Designing a minibinder against a ribonucleotide reductase subunit

A phenylalanine sits on a helix at the middle of this site, with nonpolar neighbours nearby and charged residues farther out. The target is the alpha subunit of class Ia (aerobic) ribonucleotide reductase, possibly just one domain of it, and the binder has 67 residues in three helices. All structures and outcomes here are computed predictions, untested by experiment.

Target sequence: MLPNKEDWSFVCDLSSMNLVKYDEWKHTDAVETLVYFLDAVMSEFIRDLESLRDSKEKDKQEAFKFMERAYNFSVENRALGIGVLGYHSYLQSKLIPFESIKASQINEEIFKLLKEKTYKASEQLAKLYGEPSILKGYGRRNSCLMAVAP

Starting design: QSESFEEAAERFLRFLKDEEDPEKKLEEFGRLIFGDDDDDDDDDERRRELKRKYKEVLEIYRRRKRQ

Predicted structure:
Amino acid sequence: MLPNKEDWSFVCDLSSMNLVKYDEWKHTDAVETLVYFLDAVMSEFIRDLESLRDSKEKDKQEAFKFMERAYNFSVENRALGIGVLGYHSYLQSKLIPFESIKASQINEEIFKLLKEKTYKASEQLAKLYGEPSILKGYGRRNSCLMAVAP
Amino acid sequence: QSESFEEAAERFLRFLKDEEDPEKKLEEFGRLIFGDDDDDDDDDERRRELKRKYKEVLEIYRRRKRQ
């Protein structure tokens, strides 16, 4: 029986920012804090796999072989995926038509802010803990930070 | 030898050491991320795991503050 080993990152709907609350969190560092949290979870995942690799128990060494591709990807990329939800609900709460110029401007604002905050956090992490191999010299901790939002 | 979750939590908490009120920041973060999203009772296993890890981080912080 194989352990659960195909989780390439800890991205899912649980790590999503709820845009219904956008006005509340856009002025906080909640996005940056989420990046720090997910990066710590990634480090735990990598260390758990290294424990399997370095174990003298044959069944743990074999479990690592099944996870080796996920391990190599995680060490090389440290990829995160932060999603969003509630965009249409946010626009409805503001009485903004979905197809308006104002909705388009808000969409651009939201994704620009998310990019700025997630990159800021990733740069801070790289400064303190280092860059993964794929990002050597670029000053970032994570090769990917955002999942594709609906 | 694997890193304990407590050790990983310490790395995360280190980013909060410069905050005026780190516990308030953790609680606000938890509300914004793991608070009610549509009152959904059928969370998937991954979301439940992340929520448990968040609660462990908060408890680690509170335990150390009391010491």
């Amino acid at each position: 029986m194989l352990p659960n080993k195909e989780d390439w990152s800890f991205v899912c709907d649980l790590s999503s920012m709820n845009l219904v609350k956008y006005d509340e969190w856009k002025h906080t560092d909640a996005v940056e804090t989420l990046v720090y949290f997910l990066d710590a979870v990634m480090s735990e995942f990598i260390r758990d796999l290294e424990s399997l690799r370095d174990s003298k128990e044959k069944d743990k060494q074999e479990a690592f072989k099944f996870m080796e591709r996920a391990y190599n990807f995680s060490v090389e990329n440290r990829a995160l995926g932060i999603g969003v939800l509630g965009y249409h609900s946010y626009l409805q709460s503001k009485l903004i038509p979905f197809e308006s110029i104002k909705a388009s401007q808000i969409n651009e604002e939201i994704f620009k802010l998310l990019k700025e905050k997630t990159y800021k956090a990733s740069e801070q992490l790289a400064k303190l803990y280092g860059e993964p191999s794929i990002l050597k010299g670029y000053g970032r901790r994570n090769s990917c930070l955002m999942a594709v939002a609906p | 030898q694997s890193e304990s979750f407590e050790e990983a939590a310490e790395r995360f908490l280190r980013f909060l050491k410069d905050e005026e009120d780190p516990e308030k920041k953790l609680e606000e973060f938890g509300r914004l991320i793991f608070g009610d999203d549509d009152d959904d009772d059928d969370d998937d296993e991954r979301r439940r795991e992340l929520k448990r890890k968040y609660k462990e981080v908060l408890e680690i912080y509170r335990r150390r503050k009391r010491q």

That phenylalanine is target Phe37. Each round alters the best design so far and is judged against it. Changes always refer to the binder.

Round 1 tries p.Phe15Tyr/p.Leu32Asp, which ranks far lower. Phe15, in the first helix, lies against target Tyr36, Leu125, Leu128 and Tyr129, and Leu32, in the second, against target Glu24 and Trp25. The variant cannot be placed reliably. Both changes add polarity to largely nonpolar contacts, so either could be responsible.

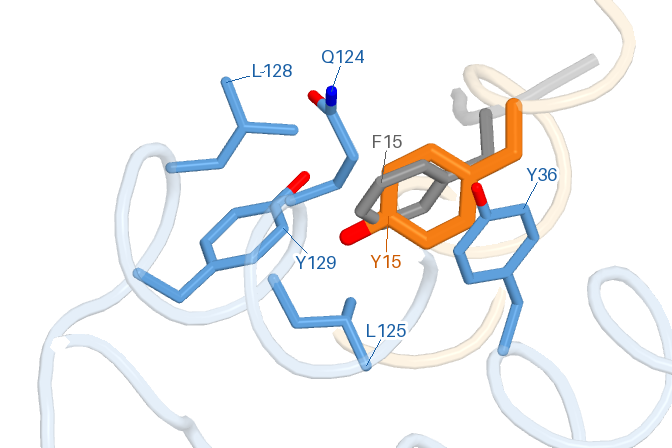
The change p.Phe15Tyr near target Tyr36, Leu125 and Tyr129, with the old side chain gray, the new one orange and target residues blue. Each close-up shows one of several predicted models, with close polar atoms joined by dashes; the text follows the consensus of the predictions, so the two can differ.

In round 2, p.Leu32Ile/p.Arg46Phe comes out behind in the prediction. Ile32 keeps target Trp25 but trades Glu24 for Ala30. In the third helix, Arg46 touches target Phe10 and hydrogen-bonds to its backbone, whereas Phe46 rests on target Val11 and Leu14. The new nonpolar contacts bring no net gain.

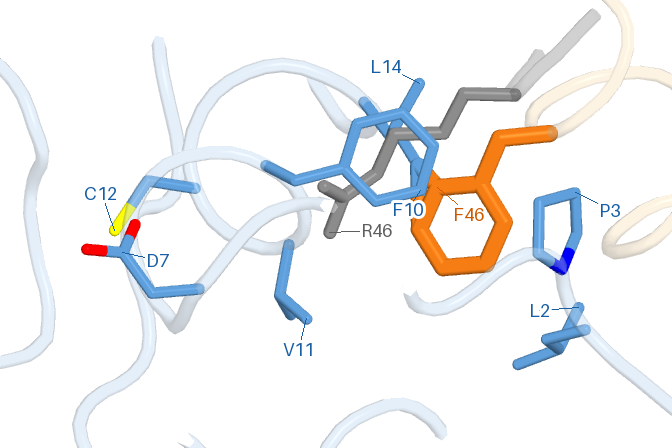
The change p.Arg46Phe near target Phe10, Val11 and Leu14.

Round 3 makes p.Leu32Lys alone, a much poorer predicted binder. The contacts with target Glu24 and Trp25 give way to an uncertain pose. Although lysine could in principle pair with the glutamate, this spot seems to prefer an uncharged, nonpolar side chain.

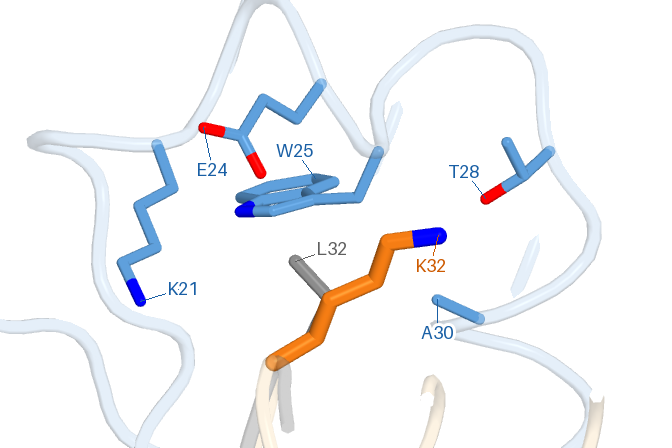
The change p.Leu32Lys near target Glu24 and Trp25.

With p.Phe12Met/p.Asp44Gly in round 4, the ranking is about level, and neither is kept. Phe12, in the first helix, covers target Thr33, Tyr36 and Phe37. Methionine retains the two aromatic partners, suggesting that a flexible nonpolar chain can serve. Binder loop position 44 has no lasting contact either way.

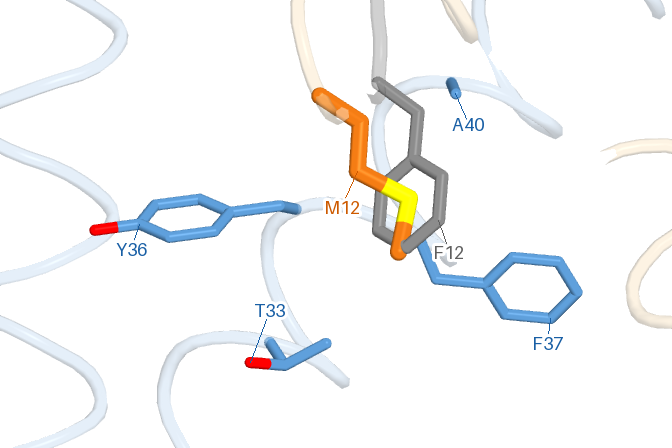
The change p.Phe12Met near target Thr33, Tyr36 and Phe37.

Round 5, p.Ile33Met/p.Arg46Ile, ranks worse. Ile33, in the second helix, sits against target Met17 and Leu34, and isoleucine at 46 cannot repeat arginine's side-chain hydrogen bond. The new pose is too uncertain to show which change matters.

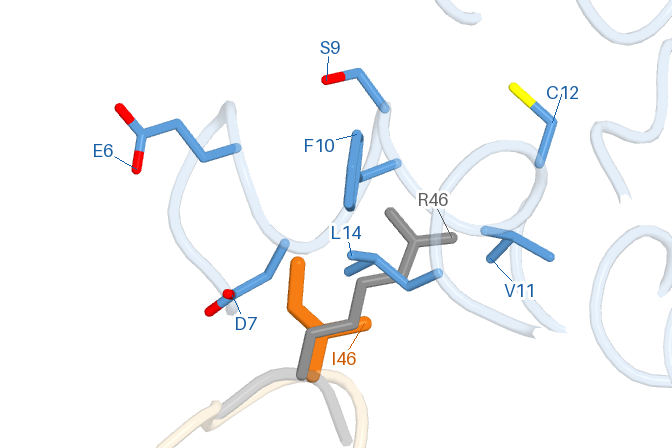
The change p.Arg46Ile near target Phe10, Val11 and Leu14.

In round 6, p.Arg47Leu is predicted to improve binding and is carried forward. Neither side chain at this third-helix position holds a stable contact with the target, so the contacts leave the gain unexplained.

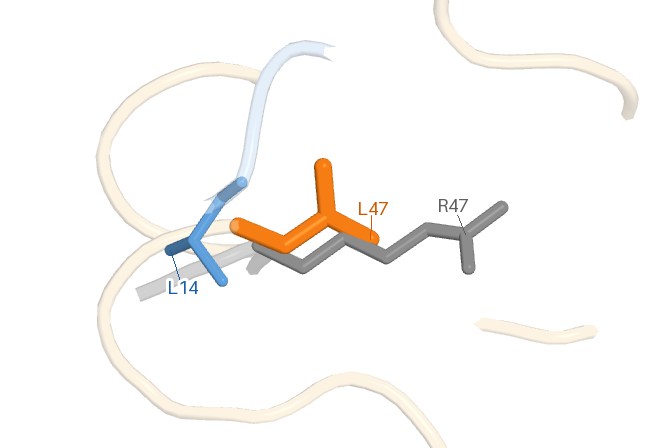
The change p.Arg47Leu near target Leu14.

Round 7 brings p.Ser4Asn, which ranks higher and is kept. At the start of the first helix, serine only grazes target Arg47. Asparagine lies against that arginine and hydrogen-bonds to target Asp48, so its longer reach probably suits this polar edge.

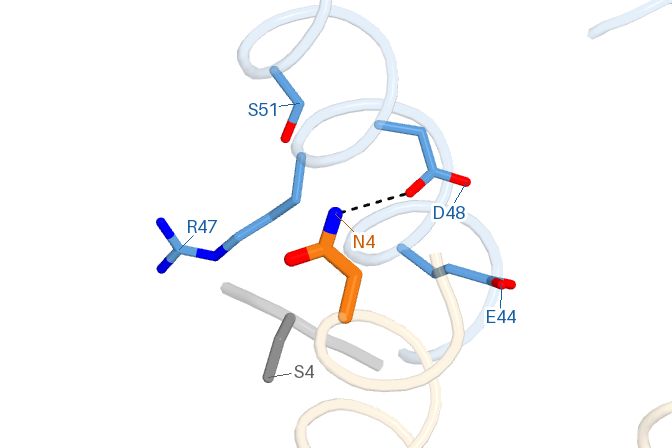
The change p.Ser4Asn near target Arg47 and Asp48.

Round 8 tests p.Arg46Asn/p.Glu49Arg, which comes out ahead in the prediction and becomes the best design so far. Arg46, by now touching target Phe10 and Leu14 and bonding to the Asp13 backbone, gives way to an asparagine without a regular partner. Position 49, on the same helix, has none before or after. These contacts do not account for the improvement.

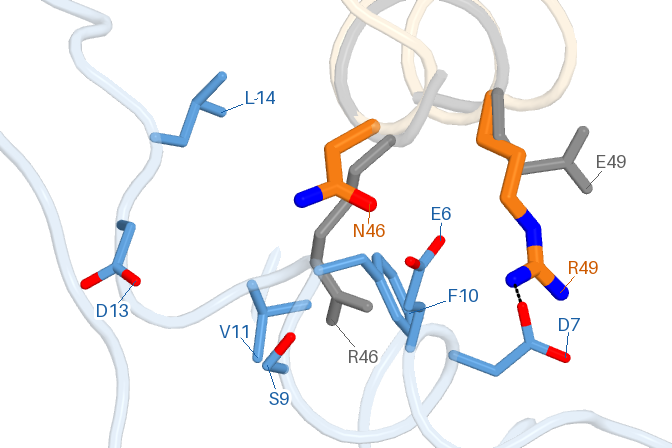
The changes p.Arg46Asn/p.Glu49Arg near target Phe10, Asp13 and Leu14.

In round 9, p.Asn46Glu is predicted to impair binding. Where asparagine has no persistent contact, glutamate brings a negative charge close to target Asp13, and repulsion is the likely cost.

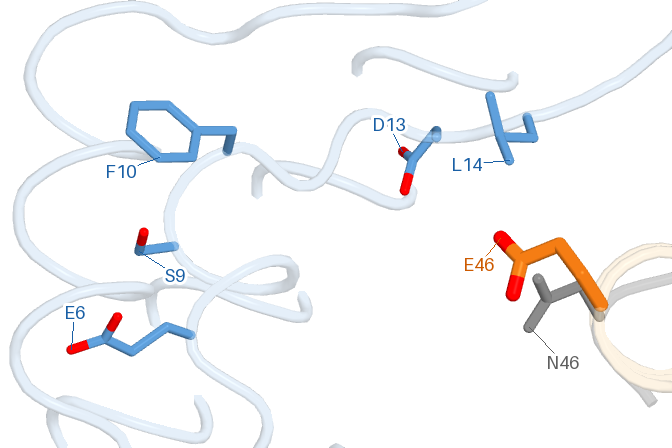
The change p.Asn46Glu near target Asp13.

Round 10, p.Phe12His, ranks much worse. Histidine leaves target Thr33, Tyr36 and Phe37 for Ala40, Leu125, Tyr129 and a hydrogen bond to Asp39. The binder shifts, breaking the Asn4 bond to target Asp48 and the Glu7 salt bridge to target Arg47. Since methionine is tolerated, the trouble is probably the ring's polarity.

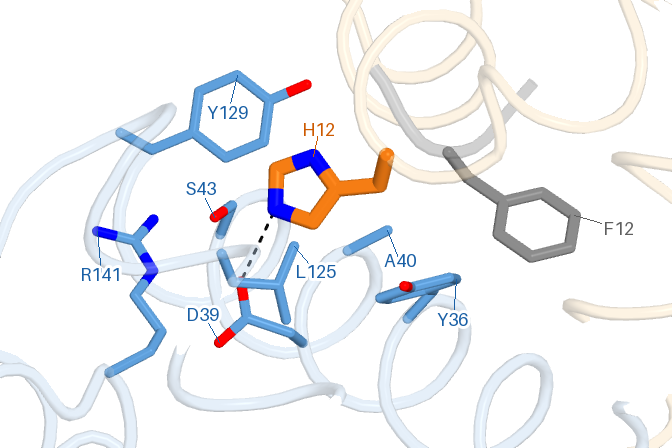
The change p.Phe12His near target Tyr36, Asp39, Ala40 and Tyr129.

Round 11 tries p.Leu47Ala, which ranks about the same and is not adopted. Neither residue engages the target consistently. The gain in round 6 may therefore owe more to removing arginine than to adding leucine.

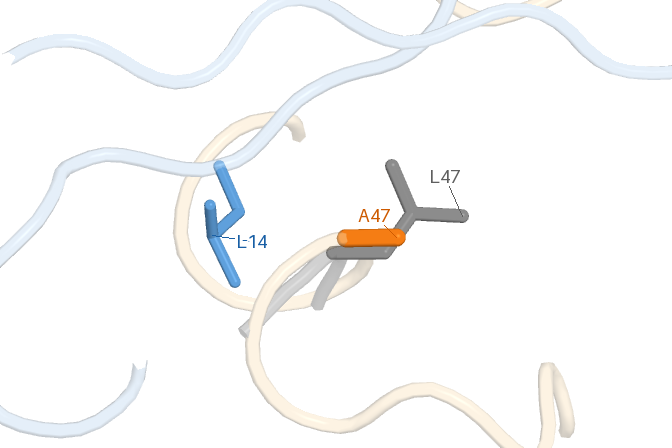
The change p.Leu47Ala near target Leu14.

In round 12, p.Ile33Tyr falls far behind in the prediction. Isoleucine meets both Met17 and Leu34 of the target, while tyrosine keeps only Leu34. A large ring with a hydroxyl may fit poorly where a compact branched chain sits well.

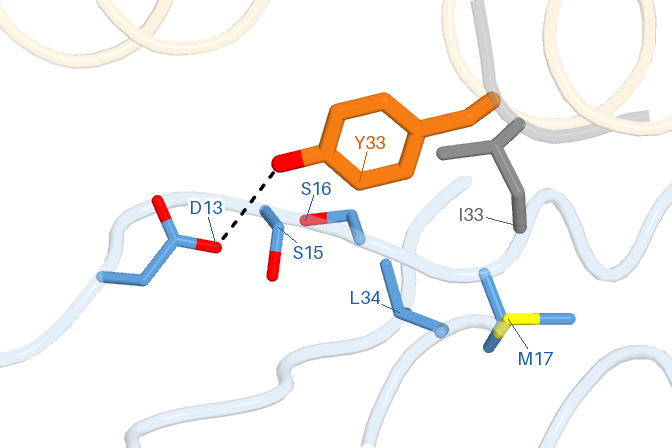
The change p.Ile33Tyr near target Met17 and Leu34.

With p.Tyr54Phe in round 13, predicted binding is essentially unchanged, and tyrosine stays. Either ring in this third-helix position contacts target Phe37, so the hydroxyl appears dispensable.

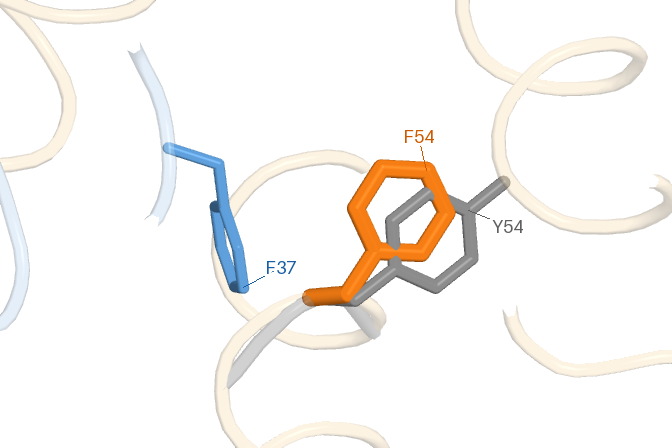
The change p.Tyr54Phe beside target Phe37.

Round 14 makes p.Lys25His/p.Glu28His, which ranks far lower. In the second helix, Lys25 forms a salt bridge with target Asp29, and Glu28 lies near the similarly charged target Glu24. The histidines merely brush the surface. Losing the bridge may outweigh any relief from repulsion, though neither change is tested alone.

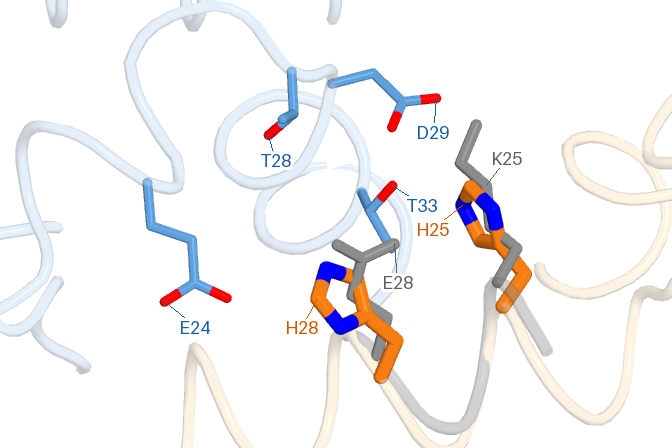
The changes p.Lys25His/p.Glu28His near target Glu24, Asp29 and Thr33.

Round 15, p.Ala8Arg/p.Phe29Tyr, gives a far poorer predicted binder. Ala8, in the first helix, touches target Ala40. Arginine also reaches target Ser43 and Glu44 but brings positive charge near target Arg47, whose salt bridge with binder Glu7 disappears. In the second helix, Phe29 meets target Thr33, Leu34 and Phe37, while tyrosine leaves the latter two and hydrogen-bonds to target Asp29. Crowding or repulsion at position 8 is plausible but unproven.

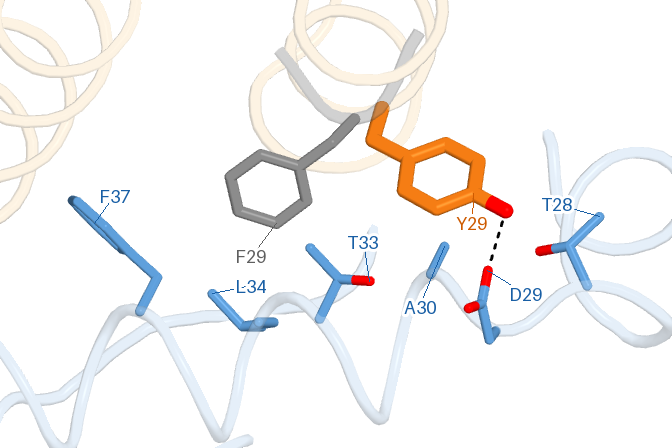
The change p.Phe29Tyr near target Asp29, Thr33, Leu34 and Phe37.

In round 16, p.Leu47Phe/p.Leu50Ile ranks roughly level and is set aside. Binder Phe47 just skims target Leu14 and Ser15. Ile50, in the third helix, keeps leucine's contacts with target Phe37 and Leu38 but loses Val41, suggesting some latitude in nonpolar shape.

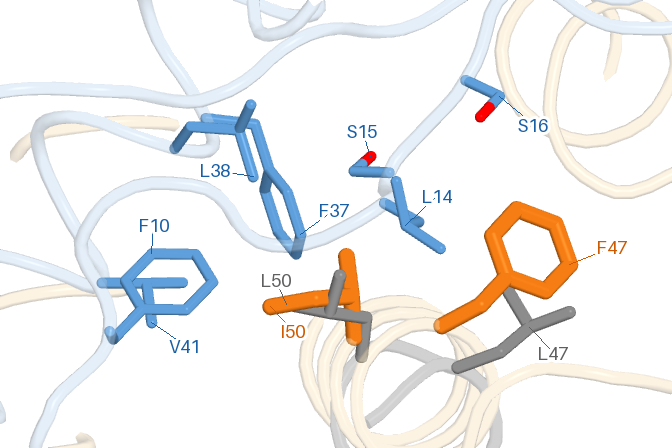
The changes p.Leu47Phe/p.Leu50Ile near target Leu14, Phe37, Leu38 and Val41.

Round 17 tests p.Arg11Glu/p.Phe29Asn, which ranks better and is carried forward. Arg11, in the first helix, lies near target Arg47 and Arg141. Glutamate replaces that like-charge encounter with a salt bridge to target Arg47 and preserves the contact and backbone hydrogen bond with target Tyr129. Asn29 gives up target Leu34 and Phe37 but hydrogen-bonds to target Asp29 and Thr33. Either change, or both, could supply the gain.

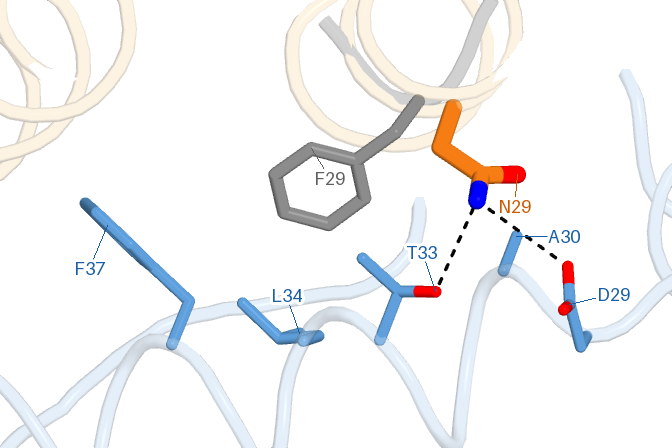
The change p.Phe29Asn near target Asp29, Ala30 and Thr33.

In round 18, p.Phe15Leu/p.Arg31Leu is predicted to impair binding severely. Phe15's contacts with target Tyr36, Leu125, Leu128 and Tyr129 vanish, as does the salt bridge from Arg31, in the second helix, to target Glu24. The binder moves, and neither leucine finds a lasting partner. The two losses cannot be separated.

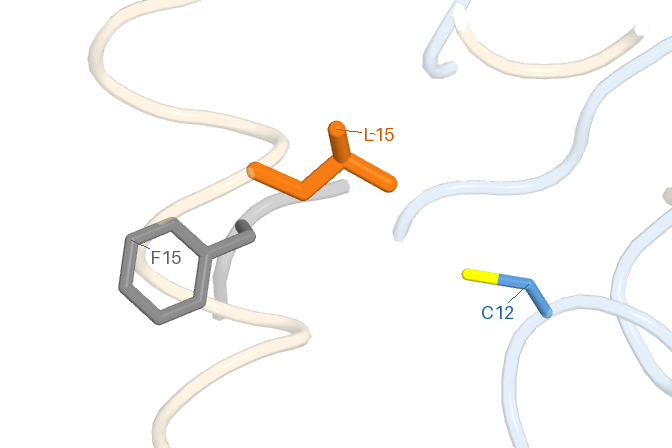
The change p.Phe15Leu near target Cys12, with the old binder laid onto the new pose.

The best design overall comes from round 17 and carries p.Ser4Asn/p.Arg11Glu/p.Phe29Asn/p.Arg46Asn/p.Arg47Leu/p.Glu49Arg. It ranks far higher than the start, and its interface is predicted with confidence.

Final design: QSENFEEAAEEFLRFLKDEEDPEKKLEENGRLIFGDDDDDDDDDENLRRLKRKYKEVLEIYRRRKRQ

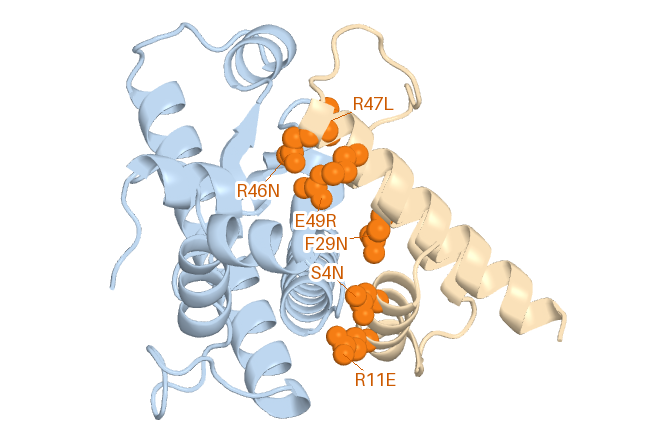
The whole final complex, target pale blue and binder pale orange, with side chains that differ from the start as orange spheres.

The predictions favor a nonpolar core around target Tyr36 and Phe37. Binder position 12 takes phenylalanine or, apparently, methionine, position 50 an aliphatic chain, and position 54 an aromatic ring. Leu32 suits target Trp25, and Ile33 suits target Leu34. Phe15 is best retained against target Tyr36, Leu125, Leu128 and Tyr129, although it is only ever replaced alongside another change.

Around that core, the predictions favor matched polar groups: Asn4 by target Asp48, Glu7 and Glu11 by target Arg47, Lys25 and Asn29 by target Asp29, and Arg31 by target Glu24. Of these, only Asn4 is tested alone. They disfavor histidine at binder position 12, charge at 32, tyrosine at 33, glutamate at 46 and arginine at 47.